The target is the bacterial ribonuclease VapC: MGLLLDSDVIIDHLNNKSDYLSSIVSISKEDLFISIINWSEIMYGIRKSKSPIKATKQFTSFIIDLDIKIFELDLKVADKFIDIKIDLEKKGTRLEDFDLIIASTAIVNNLTLITKNVKHFSRIPDIQIYPKITS

The starting design is a 77-residue minibinder: MTLLEQIQALLDAFERVEDPDEFEGYIGEIGFLTVAAHVENAGSPRVYAQLKAALRRLDRLTKRQFARARRRAGLNN

Backbone model:
């Protein structure tokens, strides 16, 4: 069991805009994960920022100090992404491909997603979103 | 060369570099390889400890190298 951290939650944490992630980590004993998509999105913003040196050090330290593990895009995740994308197209729902890959990573690996975009991700079947109500 | 050996070699090179225009490149590459080594060696407490030590050294070198560059440029804070 584990928590998959969406980019928006991490960005707010690194920018000192919220204690939300810190509060979850202090309570939870769950392993922490990100998708390779989350890493890519955050690094893209860092490289375009006014202070890329400081931001790179902050993000790298965040990953290492919290022992965050990174899921790469493999065939199982890609296969799930395709199924979800087709299903949502049949329903007339449009979500960005990066969000679908993040969701597929969570589903394939039985992770609970932590995101500020709860309503957005809730449209995806089989996803678990924090807070998880079962115990 | 292992990723850890590459990280150490880059840290050693960063310690010797004098051109401030190169600092960002070293910091970025060391950071990337640290994350890559973390992914490759998930579940190894020994490697995890080595990566944390590498990041502490990177932080010290970053502060020292930028301070040295400011003094050479005649910039005082």
């Amino acid at each position: 069991m584990g928590l998959l951290l969406d980019s928006d939650v991490i960005i707010d944490h690194l920018n000192n805009k919220s204690d939300y992630l810190s509060s979850i980590v202090s309570i939870s004993k769950e392993d922490l994960f990100i998708s390779i998509i989350n890493w890519s999105e955050i690094m893209y913003g860092i490289r375009k920022s006014k202070s890329p040196i400081k931001a790179t050090k902050q993000f790298t330290s965040f990953i290492i100090d919290l022992d965050i593990k990174i899921f790469e895009l493999d065939l199982k995740v890609a296969d799930k992404f395709i199924d979800i994308k087709i299903d949502l197209e049949k329903k007339g729902t449009r979500l960005e491909d990066f969000d679908l890959i993040i969701a597929s990573t969570a589903i394939v690996n039985n992770l609970t997603l932590i995101t500020k975009n709860v309503k957005h991700f809730s449209r995806i079947p089989d996803i678990q979103i924090y807070p998880k109500i079962t115990s | 060369m292992t990723l850890l050996e590459q990280i150490q070699a880059l840290l050693d090179a960063f310690e010797r570099v004098e051109d401030p225009d190169e600092f960002e490149g070293y910091i970025g590459e060391i950071g990337f390889l640290t994350v890559a080594a973390h992914v490759e060696n998930a579940g190894s407490p020994r490697v995890y400890a080595q990566l944390k030590a590498a990041l502490r050294r990177l932080d010290r070198l970053t502060k020292r190298q930028f301070a040295r560059a400011r003094r050479r440029a005649g910039l005082n804070n």

The site centres on a target helix bearing Ile53, Lys57, Thr60, Ile63 and Ile64, together with nearby Trp39 and the loop and strand that follow the helix. The binder covers it with helices 2 and 3. Every structure here is predicted, and every statement about binding rests on a computed assessment of the interface, not on measurement.

## Variant 1: position 27

Helix 2 takes leucine in place of Ile27, which rests against target Ile53 and Lys57. The variant is predicted to bind more weakly. The model finds no reliable placement for it, so contacts cannot explain the loss, though isoleucine's branch near the backbone may matter. The starting sequence remains the working design.

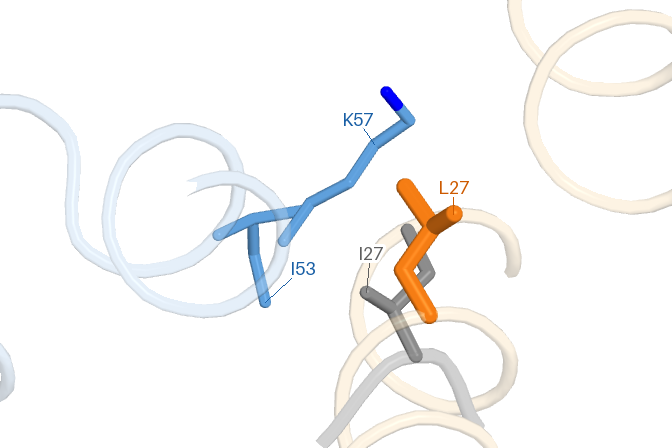
Leucine (orange) in place of binder Ile27 (gray), with target Ile53 and Lys57 in blue. In every panel, a dashed line is a polar contact in that particular model; the discussion ignores those that don't recur across predictions.

## Variant 2: position 35

The change is isoleucine in place of Val35, a helix 2 residue touching target Ile63. Predicted binding is essentially unchanged. Isoleucine reaches target Thr60 as well, but its extra methyl group seems merely tolerated, and valine stays.

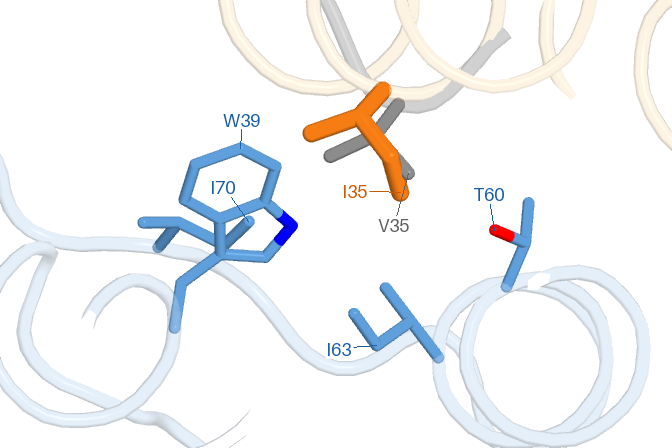
Isoleucine in place of Val35, with target Trp39, Thr60, Ile63 and Ile70.

## Variant 3: positions 31, 42 and 64

This variant has leucine in place of Gly31 in helix 2, glutamine in place of Ala42 in the following loop, and glutamate in place of Arg64 in helix 3. The glycine only grazes target Thr60, and the other two make no lasting contact. Predicted binding is greatly improved, and all three changes enter the working design.

Leu31 lies across target Thr56, Lys57 and Thr60, probably filling space that glycine left empty. Gln42 meets target Lys69 and hydrogen-bonds to the backbone of Ile70, while binder Glu64 still has no steady partner. Neighbouring contacts adjust: binder Val39 gains target Glu72, Val35 trades target Ile63 for Thr60 and Trp39, and Ile27 loses target Lys57. Leu31 and Gln42 are plausible contributors, but this variant cannot divide the credit.

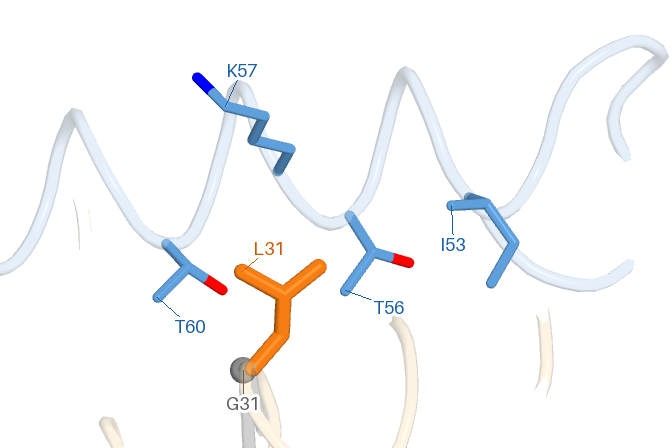
Leucine in place of Gly31, with target Ile53, Thr56, Lys57 and Thr60.

## Variant 4: position 27

Next is valine in place of Ile27, which now touches only target Ile53. The variant ranks about level with the working design and is not kept. Valine preserves that contact. Unlike leucine, it shares isoleucine's β-branch, which suggests that shape counts for more than size here.

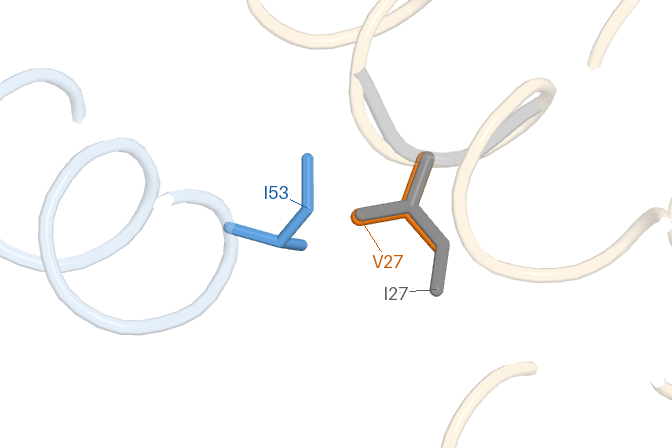
Valine in place of Ile27, beside target Ile53.

## Variant 5: position 31

The binder receives phenylalanine in place of Leu31, the residue covering target Thr56, Lys57 and Thr60. It is a far poorer predicted binder. It docks differently, with the ring against target Leu73, Val77, Ala78, Phe81 and Ile101. A rigid ring is probably too bulky for the space between the original helices.

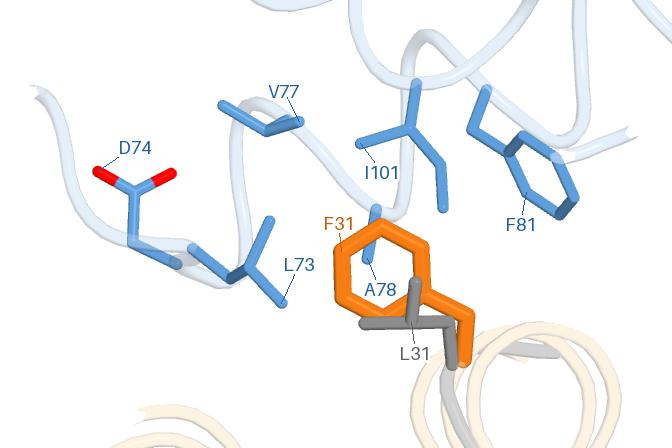
Phenylalanine in place of Leu31, with the old binder laid onto the new pose near target Leu73, Val77, Phe81 and Ile101.

## Variant 6: position 38

Here helix 2 carries phenylalanine in place of His38, which contacts target Ile64 and Asp67 and hydrogen-bonds to the backbone of Ile68. Predicted binding is sharply reduced. The new ring touches all three and target Ile63 too, but cannot make the hydrogen bond, and binder Leu51 loses target Ile64. Added nonpolar contact apparently does not make up for depriving a backbone group of its partner.

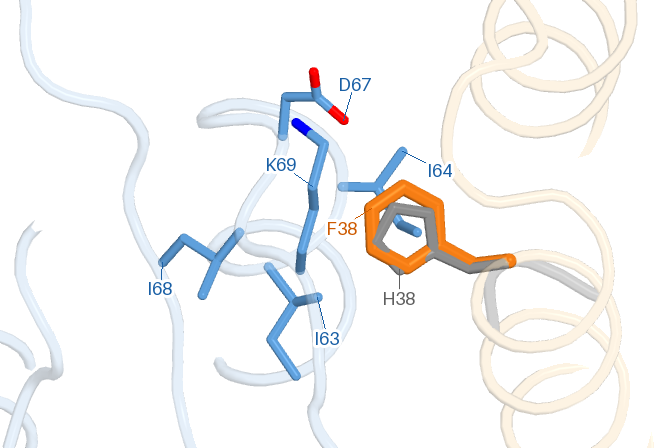
Phenylalanine in place of His38, with target Ile63, Ile64, Asp67 and Ile68.

## Variant 7: positions 24, 31 and 39

Helix 2 gets aspartate in place of Glu24, phenylalanine in place of Leu31 and isoleucine in place of Val39. On the target, Glu24 touches Ile53, Leu31 the patch around Thr60, and Val39 both Ile70 and Glu72. By the model, this variant is much less likely to bind. No dependable pose emerges. Phenylalanine was damaging alone and could account for the result, leaving the other changes unjudged.

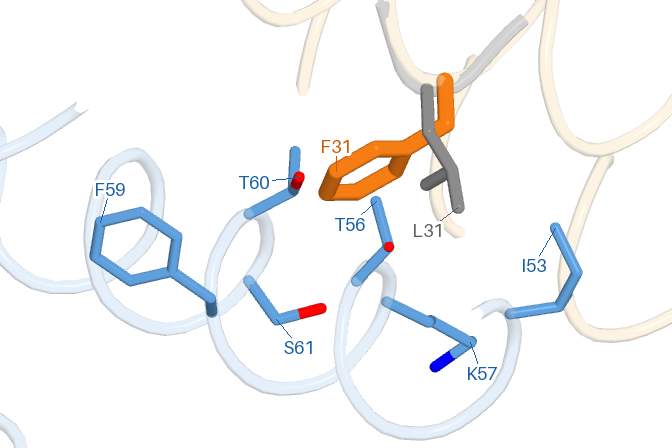
Phenylalanine in place of Leu31, with the variant laid onto the earlier pose beside target Thr56, Lys57 and Thr60.

## Variant 8: position 42

The loop takes proline in place of Gln42, which touches target Lys69 and bonds to the backbone of Ile70. The variant ranks far lower. Proline holds no steady contact, the pose shifts, and binder Tyr48 loses its hydrogen bond to the backbone of target Ile64. Both the missing amide and proline's constraint on the loop may contribute.

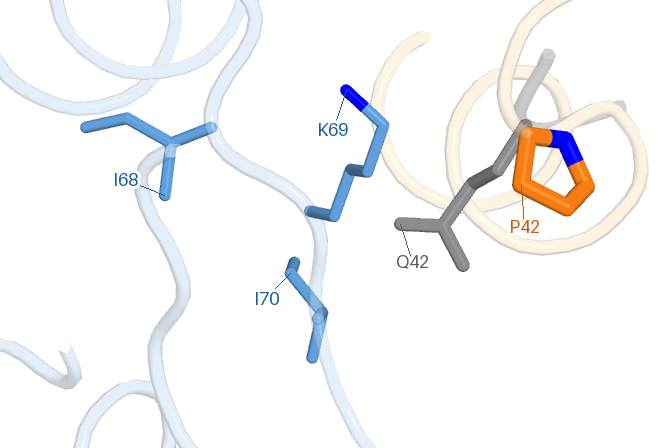
Proline in place of Gln42, with target Ile68, Lys69 and Ile70.

## Variant 9: positions 24, 39 and 52

The changes are glycine in place of Glu24, isoleucine in place of Val39 and, in helix 3, glutamine in place of Lys52. Glu24 lies against target Ile53 and Val39 against target Ile70 and Glu72, while Lys52 just brushes target Ile64. The variant is predicted to bind much more weakly. Its placement is too uncertain to supply contacts. Glycine may loosen helix 2, although the isoleucine shared with variant 7 is also a suspect.

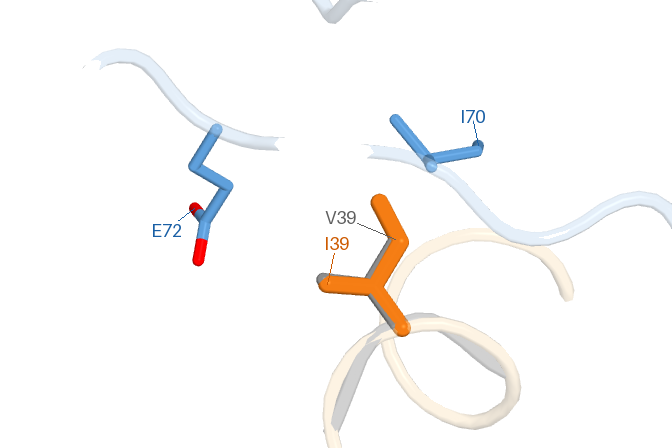
Isoleucine in place of Val39, with the variant laid onto the earlier pose beside target Ile70 and Glu72.

## Variant 10: position 48

Helix 3 has leucine in place of Tyr48, which touches target Ile64 and Asp67 and hydrogen-bonds to the backbones of Ile64 and Asp65. The variant is predicted to bind more tightly and becomes the working design. Leucine gives up the hydrogen bonds but keeps the packing, and binder Lys52 now settles against target Ile64. The smaller side chain may let helix 3 sit more snugly. Hydrogen bonds can be worth little when water could make them equally well.

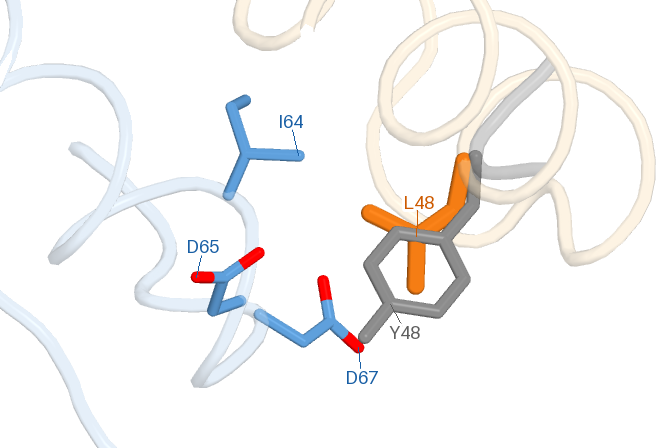
Leucine in place of Tyr48, with target Ile64, Asp65 and Asp67.

## Variant 11: position 24

The single change is glutamine in place of Glu24, the neighbour of target Ile53. Predicted binding is greatly reduced. The pose shifts, and Gln24 hydrogen-bonds to target Glu96 and the backbones of Asp97 and Phe98. Since the two side chains are similar in size, charge is the likely difference: glutamate may keep the binder away from this acidic patch.

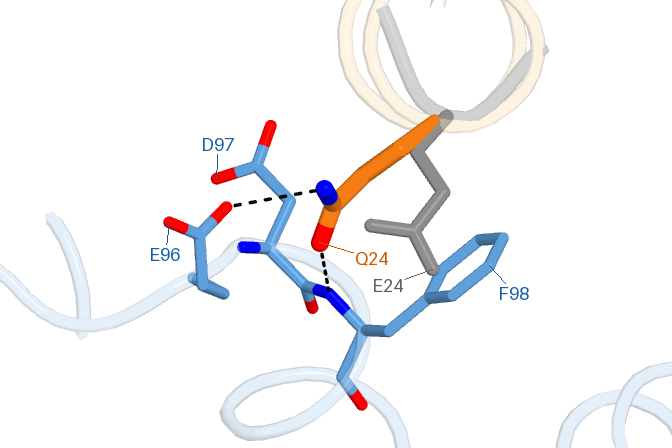
Glutamine in place of Glu24, with the old binder laid onto the new pose near target Glu96, Asp97 and Phe98.

## Variant 12: positions 31, 34 and 48

This variant combines alanine in place of Leu31, valine in place of Thr34 and arginine in place of Leu48. On the target, Leu31 covers Thr56, Lys57 and Thr60, its helix 2 neighbour Thr34 meets Thr60 and Ile64, and Leu48 meets Ile64 and Asp67. The result is a poorer predicted binder.

Ala31 reaches only target Thr60, while Val34 keeps threonine's partners. Arg48 forms a salt bridge with target Asp67 and restores the backbone hydrogen bonds that tyrosine made, but binder Lys52 loses target Ile64. Lost packing plausibly outweighs the polar gains, though no one change can be blamed.

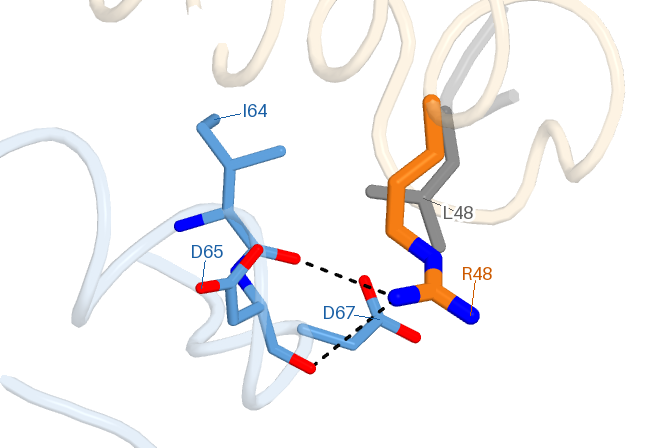
Arginine in place of Leu48, with target Ile64, Asp65 and Asp67.

## Variant 13: positions 24, 31 and 35

Helix 2 now has glutamine in place of Glu24, methionine in place of Leu31 and alanine in place of Val35. The old residues line the target helix from Ile53 to Thr60. The variant ranks far below the working design. It adopts another pose, with Gln24 again at target Glu96 to Phe98, Met31 on the patch around target Phe81, and Ala35 on target Ala78 and Ile82. Given variant 11, glutamine alone could explain the drop.

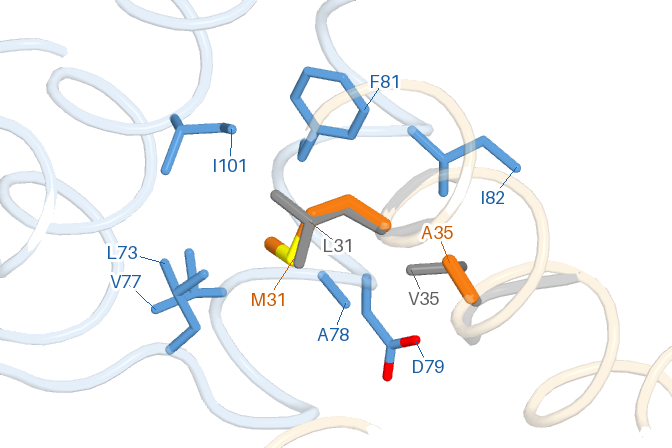
Methionine in place of Leu31 and alanine in place of Val35, with the old binder laid onto the new pose near target Ala78, Phe81 and Ile82.

## Variant 14: positions 24, 31 and 52

The binder carries serine in place of Glu24, methionine in place of Leu31 and leucine in place of Lys52. Their target partners are, respectively, Ile53, the Thr60 patch, and Ile64 with Asp65. The model rates binding as far less likely. It settles on no trustworthy arrangement, so the cause is unresolved, although the result fits the other variants lacking Glu24.

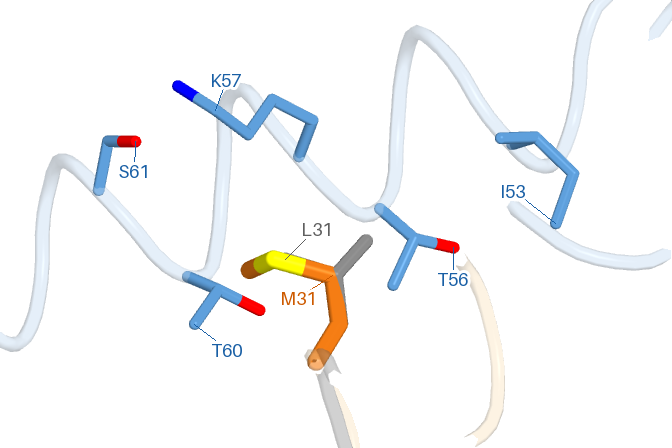
Methionine in place of Leu31, with the variant laid onto the earlier pose beside target Thr56, Lys57 and Thr60.

## Variant 15: position 35

The change is aspartate in place of Val35, which sits against target Thr60. Predicted binding is much reduced. The binder docks elsewhere, with Asp35 touching target Ile82 and the like-charged Asp79. The original interface, which accepts valine or isoleucine here, probably cannot pay the cost of burying a charge.

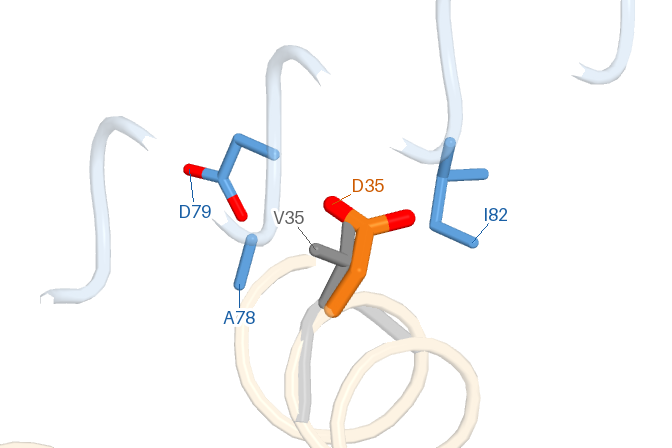
Aspartate in place of Val35, with the old binder laid onto the new pose near target Ala78, Asp79 and Ile82.

## Variant 16: position 51

Helix 3 takes lysine in place of Leu51, which touches target Ile64. The variant ranks lower. Lysine keeps that partner, so the contacts do not explain the loss. A flexible, charged side chain may simply cover isoleucine less well.

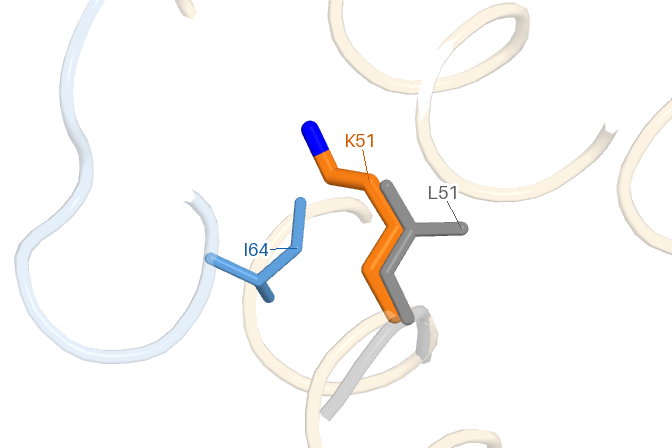
Lysine in place of Leu51, beside target Ile64.

## What the target wants

The best design comes from variant 10 and is a far better predicted binder than the start. It carries Leu31, Gln42, Leu48 and Glu64: MTLLEQIQALLDAFERVEDPDEFEGYIGEILFLTVAAHVENQGSPRVLAQLKAALRRLDRLTKEQFARARRRAGLNN

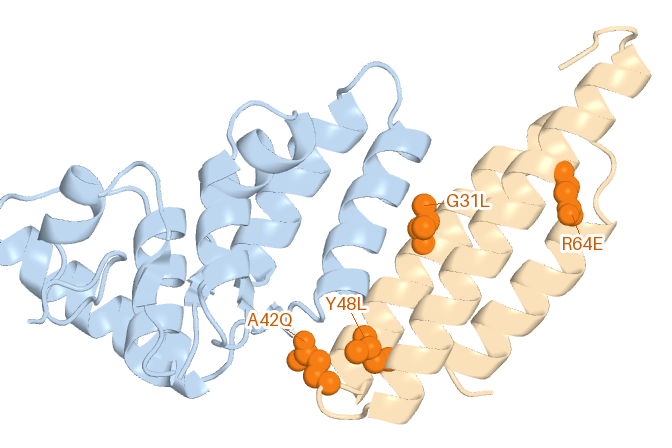
The final complex, with the target pale blue, the binder pale orange and side chains that differ from the start as orange spheres.

Along the target helix, the predictions favor medium-sized aliphatic side chains on the binder: leucine at 31 over target Thr56, Lys57 and Thr60, leucines at 48 and 51 around target Ile64, and isoleucine or valine at 27 and 35. At one end of this core, they favor binder His38 and Gln42, which hydrogen-bond to the target backbone at Ile68 and Ile70. At the other, they favor keeping binder Glu24 beside target Ile53.

They disfavor phenylalanine at 31 or 38, proline at 42, aspartate at 35, lysine at 51 and a neutral amide at 24. Extra contacts alone do not improve predicted binding: the model appears to prefer close nonpolar fit in the centre, with well-placed polar groups at the edges.